Designing a minibinder against a NIPSNAP domain-containing protein

The target is a NIPSNAP domain-containing protein from Pseudomonadota.

Target sequence: MIHQLRIYEIFEHNKAAFHVRFRDHAARIMRTRYGFRIVAMWESRFGEQTEFVYVLEWPDEAAKTAGWAAFMADAEWTEIKRVTHAEHGLMVGQIEDRLLTPVDYSPVAGRSLLALDR

Starting binder sequence: MTLQELQKKVQEIVKRIAANKKDKEANAELVETINQIQKKMHEEEGGKGPLPKKLTEEQAKEAAFNLISYQRKNGEITKEEAEELREALGVPQ

Here is the predicted structure of the unmutated complex.
Amino acid sequence: MIHQLRIYEIFEHNKAAFHVRFRDHAARIMRTRYGFRIVAMWESRFGEQTEFVYVLEWPDEAAKTAGWAAFMADAEWTEIKRVTHAEHGLMVGQIEDRLLTPVDYSPVAGRSLLALDR
Amino acid sequence: MTLQELQKKVQEIVKRIAANKKDKEANAELVETINQIQKKMHEEEGGKGPLPKKLTEEQAKEAAFNLISYQRKNGEITKEEAEELREALGVPQ
Repeated sequence: MIHQLRIYEIFEHNKAAFHVRFRDHAARIMRTRYGFRIVAMWESRFGEQTEFVYVLEWPDEAAKTAGWAAFMADAEWTEIKRVTHAEHGLMVGQIEDRLLTPVDYSPVAGRSLLALDR
Repeated sequence: MTLQELQKKVQEIVKRIAANKKDKEANAELVETINQIQKKMHEEEGGKGPLPKKLTEEQAKEAAFNLISYQRKNGEITKEEAEELREALGVPQ
């Protein structure tokens, strides 16, 4: 099991539209079509930059690579990006992407033992 | 040309695209310059494995977007310059 940290540069002037797009489209398509497991999502400020931060969980790197390739080729997602870019301009700037190995004392690594049957 | 010179050339080509997004010569130069950068990086990494495949115009614009973001992160261009150049590429994110 591995985690993937994603940090998007987003912009104050159109972040409301970014959040609508991510919530209603990106996250939906990720979860329902391509099996993405989204662990958590946050908005953050780092210096003058507004960021959208999220963590994904994958069984291994092969699953991660295949899932991302499929999502990025999705025709509905491609069209949504085109339409929202035309309407709102650039909504995502720089993206940081880091592979994480969970440590065994992390709350997310083992999940709660009380939740093993979920 | 050195890798640094090629990367700087990307900025100038994108400025030409900003002035006229239908400039076929500037778009073709972008594709060629990005392909040269990938080839140069391959050589500097030891030249092992297959040569990078040549990119389409859309793929070259995506690569240029990522390069400009990296140049901003490294302090080579300002935030404002990066925003202008990335907007000129018109690549939906």

Every structure and effect described here comes from computational prediction, and none is measured.

1. Bottom line on G90H/Q93F: poorer predicted binding than the incumbent, the best design so far, which here is the starting binder. The binder's C-terminal Q93 makes a backbone hydrogen bond to target R21 and rests against target L90 and V92, while binder G90 only grazes target H85. The variant cannot be placed reliably on the target. Both substitutions add a ring to the binder's tail and may crowd it, but their effects cannot be separated.

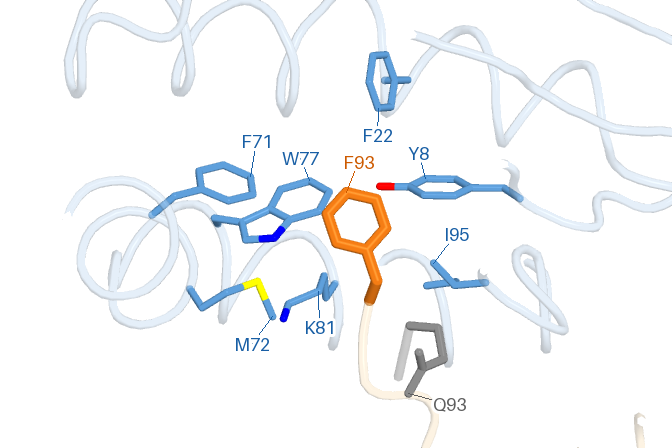
Q93F near target F22, W77 and K81, with the old side chain gray, the new one orange and target residues blue. Only one of the repeated predictions is pictured each time, with dashes for its possible hydrogen bonds; the discussion ignores those that don't recur across predictions.

2. Binding to the target after R86F is predicted to fall. Binder R86, on helix 4, forms a salt bridge with target E9. Phenylalanine has no charge to offer that carboxylate, and the variant finds no convincing binding mode, which suggests that this ring does not repay the loss.

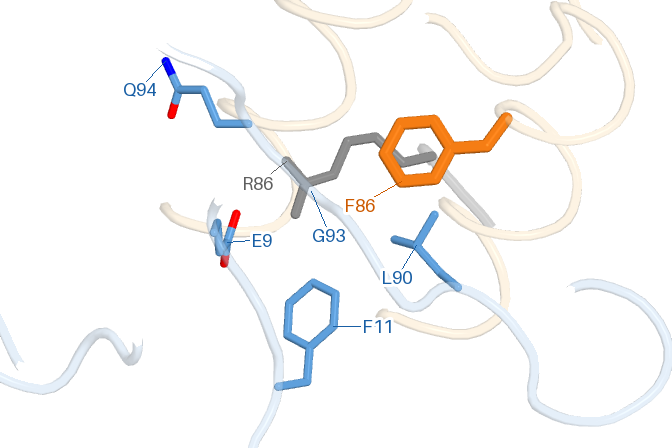
R86F with target E9, F11, L90, G93 and Q94.

3. Following V91S/Q93Y, the binder is expected to hold the target less tightly. Binder V91 only brushes target H85 and L90, whereas Q93 has firm contacts with target R21, L90 and V92. No dependable complex emerges. A second aromatic residue at binder position 93 casts suspicion on that site, although the serine may also contribute.

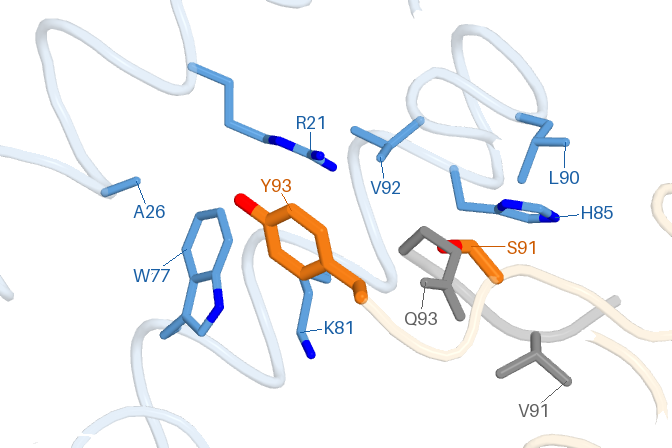
V91S/Q93Y laid onto the earlier design's pose, near target R21, H85, L90 and V92.

4. The predicted effect of K73M on binding, judged against the incumbent, is a reduction. Binder K73, on helix 3, pairs with E96 on a target strand. Methionine is similarly long and flexible but lacks the charged tip, and the variant's placement is uncertain. Length alone seems insufficient here.

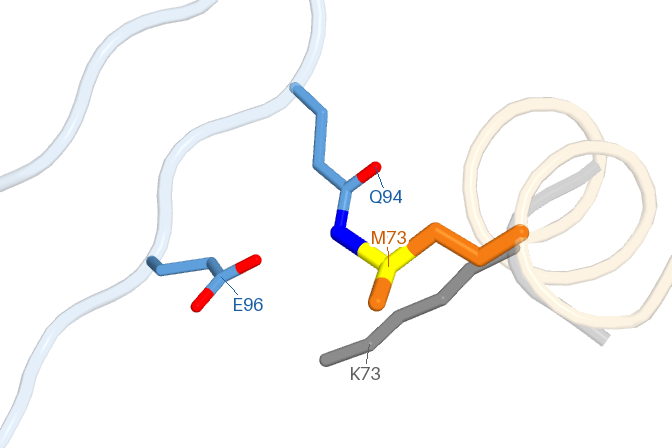
K73M with target Q94 and E96.

5. Bottom line on V91I: predicted binding is essentially unaffected, and the incumbent stays. Like valine, the binder's new isoleucine lies at the very edge of target H85 and L90. Its extra carbon apparently finds little more surface to bury.

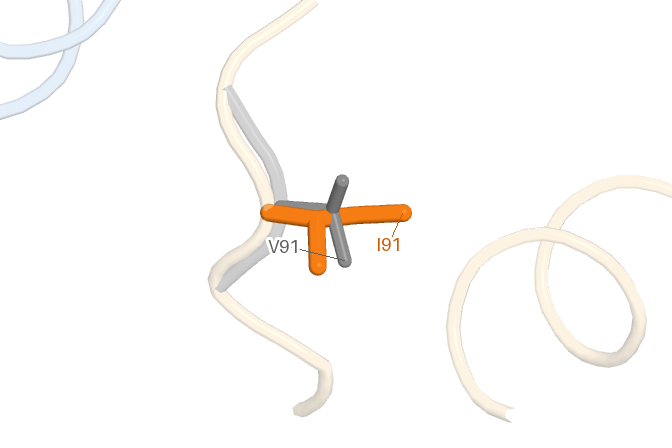
V91I, with no target residue close enough to be drawn.

6. Binding to the target after K73S is computed to be weaker. The binder gives up the lysine that pairs with target E96, and no clear pose remains. Serine can donate a hydrogen bond, but it is uncharged and probably too short to stand in for lysine.

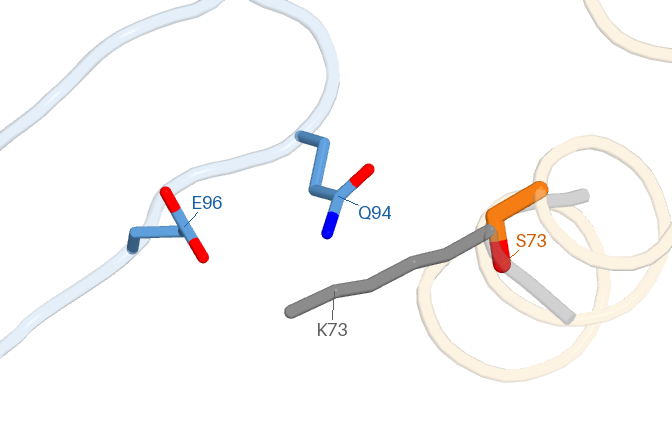
K73S laid onto the earlier design's pose, with target Q94 and E96.

7. Following K73T, the binder is predicted to grip the target less well. Threonine cannot make the salt bridge to target E96 either, and the complex is again poorly defined. Taken together, methionine, serine and threonine suggest that binder position 73 needs both reach and a charged, hydrogen-bonding tip.

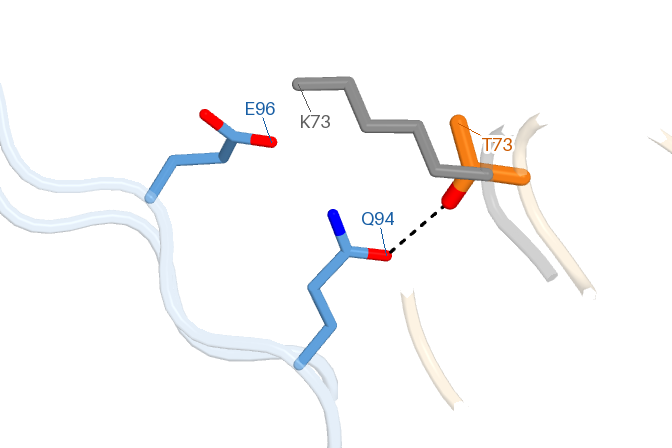
K73T with target Q94 and E96.

8. The predicted effect of R86W on binding is an improvement, and this variant becomes the incumbent. Binder position 86 trades its salt bridge with target E9 for packing against target L90, G93 and Q94, while binder K79 picks up a salt bridge to E9. On helix 3, binder F65 loses contact with target G93, and S69 exchanges its packing on target Q94 for a backbone hydrogen bond. Arginine is therefore dispensable at this position. Tryptophan's broader ring plausibly covers the surface around a glycine better than phenylalanine does, earning enough packing to justify the exchange.

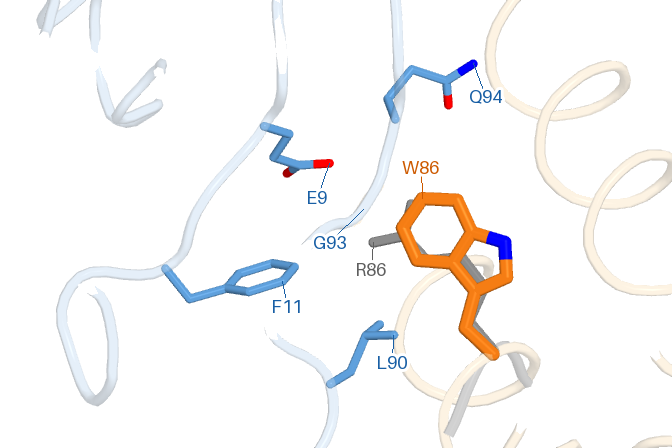
R86W with target E9, F11, L90, G93 and Q94.

9. Bottom line on N27H/E83L: improved predicted binding, so both substitutions join W86 in the incumbent. Binder E83 sits near target E9, one negative charge beside another. Leucine removes that pairing and settles against the ring of target F11, although binder W86 no longer contacts target Q94. Binder position 27 has no lasting contact as either asparagine or histidine. E83L is thus the likelier source of the gain, but this variant does not isolate it.

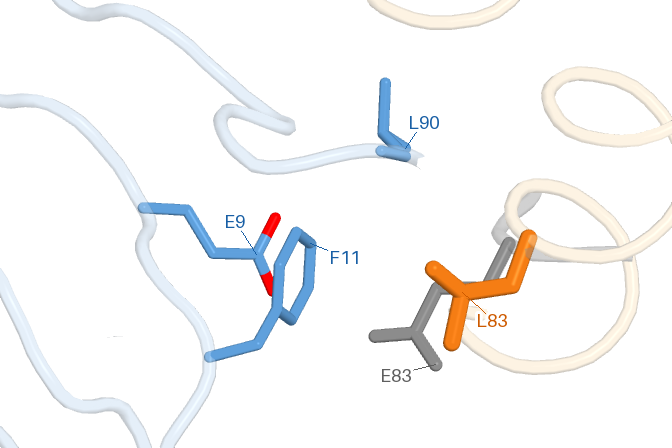
E83L with target E9, F11 and L90.

10. Binding to the target after L83K is predicted to decline, so leucine is kept. Lysine still lies against target F11, presumably through its hydrocarbon stem, but the salt bridge from binder K79 to target E9 disappears. A second positive charge one helical turn from K79 may disturb that pair. Reversing the original charge seems less useful than removing it.

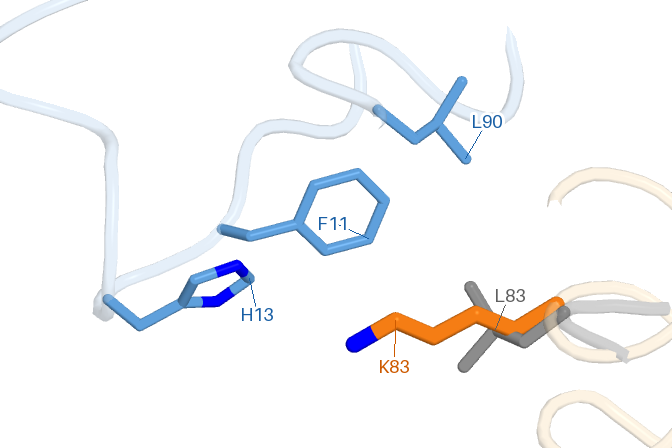
L83K with target F11, H13 and L90.

11. Following F65G, the binder is expected to bind far less tightly. Binder F65 packs against target L90, and without it there is no credible docked arrangement. Glycine removes the entire nonpolar side chain and also tends to destabilize helices, so both the interface and the binder's helix 3 may suffer.

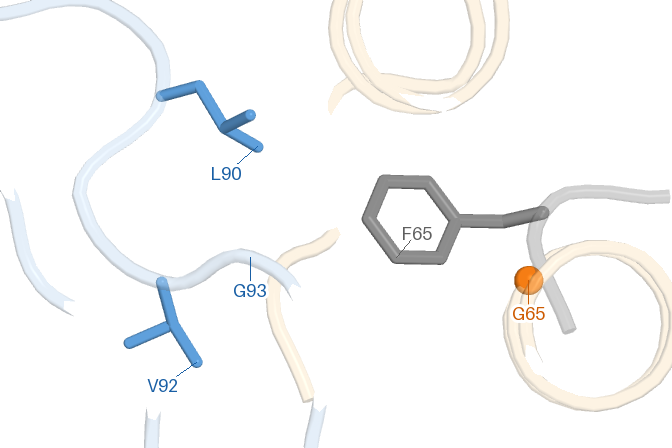
F65G with target L90, V92 and G93.

12. The predicted effect of S69T/Y70D on binding is about neutral, and neither substitution is carried forward. Binder T69 packs against target Q94 in place of the backbone hydrogen bond made by S69, and binder position 70 stays without a steady contact. Binder R72 gains a hydrogen bond to target Q94, while K73 swaps its salt bridge with target E96 for a hydrogen bond to the backbone of target I95. These exchanges appear to balance. The lysine's tip can apparently serve another partner, so it may matter more than that particular salt bridge.

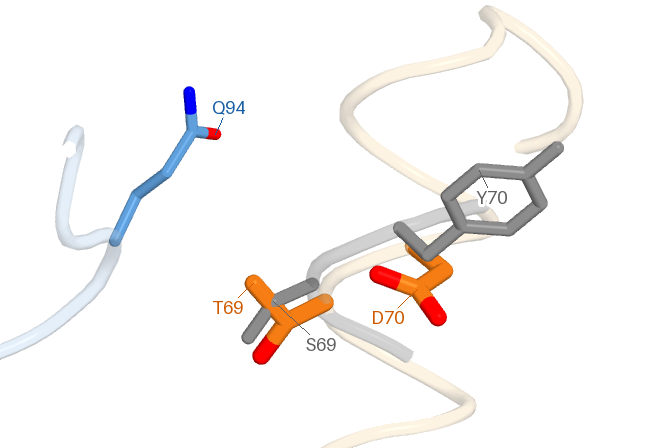
S69T/Y70D with target Q94.

13. Bottom line on Q93M: much poorer predicted binding. Here binder position 93 changes alone, and the variant has no trustworthy pose in place of the one that sets Q93 against target R21, L90 and V92. Methionine is close to glutamine in size, so bulk is an unlikely explanation. The polar amide may matter, although the contacts reveal no specific partner for it.

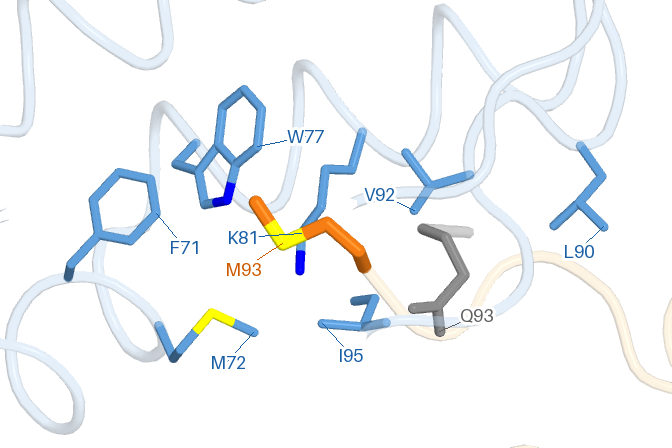
Q93M laid onto the earlier design's pose, near target K81, L90, V92 and I95.

14. Binding to the target after Y70S/R72Y is computed to drop sharply. In the incumbent, binder R72 forms a salt bridge with target E9 and a hydrogen bond with target Q49, while Y70 has no persistent contact. The variant's position on the target is unresolved. Losing the arginine is the more plausible cause, since tyrosine cannot supply its charge, but a contribution from Y70S cannot be excluded.

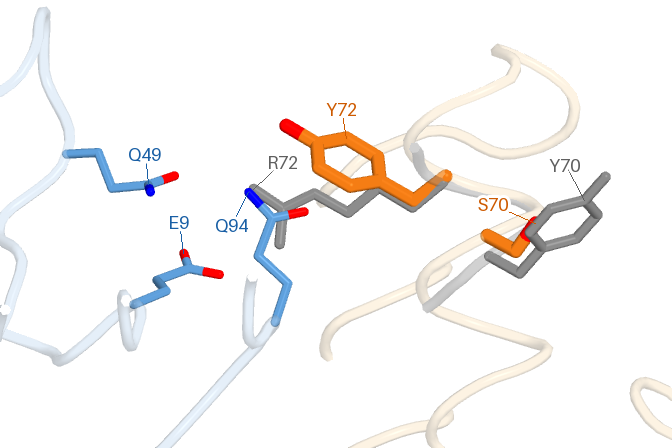
Y70S/R72Y with target E9, Q49 and Q94.

15. Following F65L, the binder is predicted to bind much more weakly. Leucine is nonpolar and favors helices, yet no reliable complex forms when it replaces the binder's phenylalanine against target L90. Read alongside glycine, this suggests that the site depends on the size and flat shape of the ring.

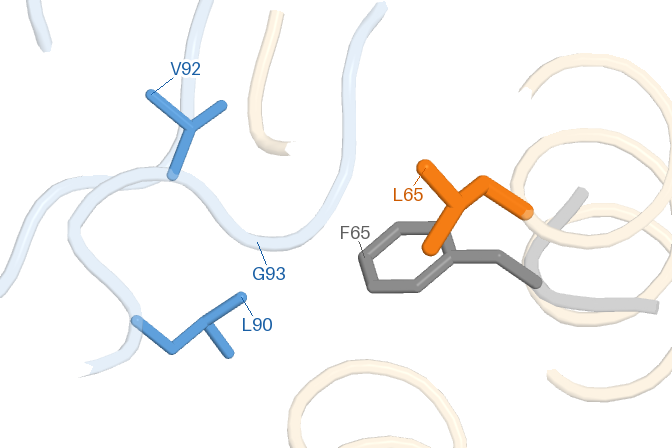
F65L with target L90, V92 and G93.

16. The predicted effect of Y70R/E76V on binding is an improvement, and the incumbent takes both substitutions. Neither original binder residue has a steady contact with the target. Afterwards R70 just skims target Q94, and V76, in a binder loop, still makes none. The contacts do not explain the gain, and neither substitution can be credited alone.

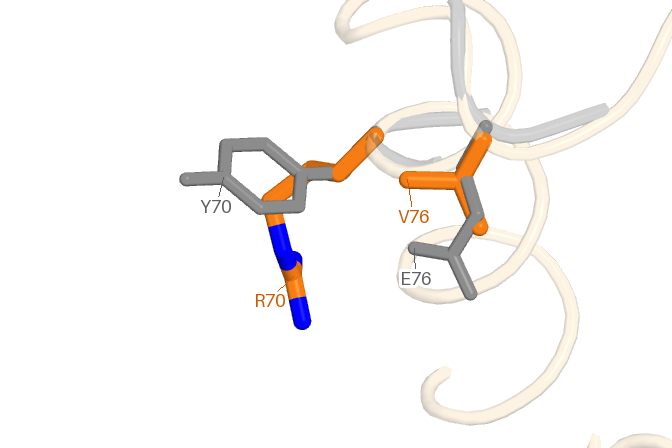
Y70R/E76V, with no target residue close enough to be drawn.

17. Bottom line on Q93L: far poorer predicted binding, so glutamine stays. Binder L93 keeps the backbone hydrogen bond to target R21 but loses the packing against target L90 and V92. That bond alone is evidently insufficient. Glutamine's slim shape and polar end may seat the tail in a way that the aromatic and aliphatic replacements do not.

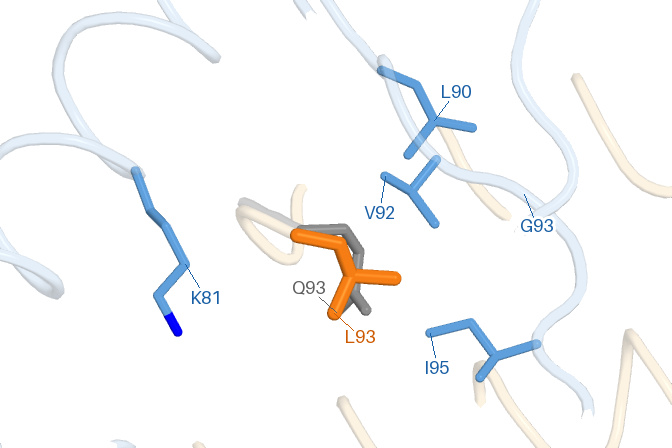
Q93L with target K81, L90, V92, G93 and I95.

The best design overall is variant 16, which carries N27H/Y70R/E76V/E83L/R86W. Its interface is modelled with confidence, and its predicted binding is far better than that of the starting binder.

Final binder sequence: MTLQELQKKVQEIVKRIAANKKDKEAHAELVETINQIQKKMHEEEGGKGPLPKKLTEEQAKEAAFNLISRQRKNGVITKEEALELWEALGVPQ

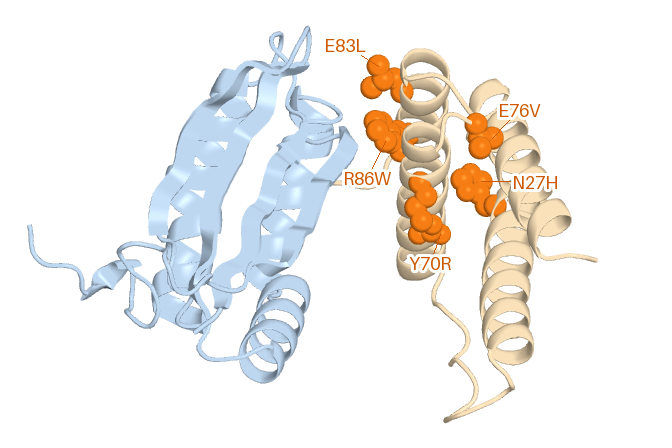
The final complex, with the target pale blue, the binder pale orange and side chains that differ from the start as orange spheres.

The predictions favor nonpolar packing on target L90, G93 and F11. Binder position 65 wants phenylalanine against L90, position 86 wants tryptophan across L90 and G93, and position 83 does best with leucine against F11. They also favor long, positive side chains facing the target's acidic residues: binder R72 and K79 at E9, and binder K73 at E96. Binder R72 additionally bonds to target Q49, and S69 makes a backbone hydrogen bond to target Q94.

In the binder's tail, the predictions favor keeping Q93 against target R21, L90 and V92. Binder P92 packs on target K81, R82 and H85, although no variant tests it. Binder V91 tolerates isoleucine, S69T/Y70D is tolerated as a pair, and the individual value of H27, R70 and V76 remains unknown.

On the binder, the predictions argue against shrinking F65, neutralizing K73, placing phenylalanine at 86 or replacing Q93 with a hydrophobic residue. With less certainty, because some of the evidence comes from paired substitutions, they also disfavor losing R72 or placing a charge of either sign at 83.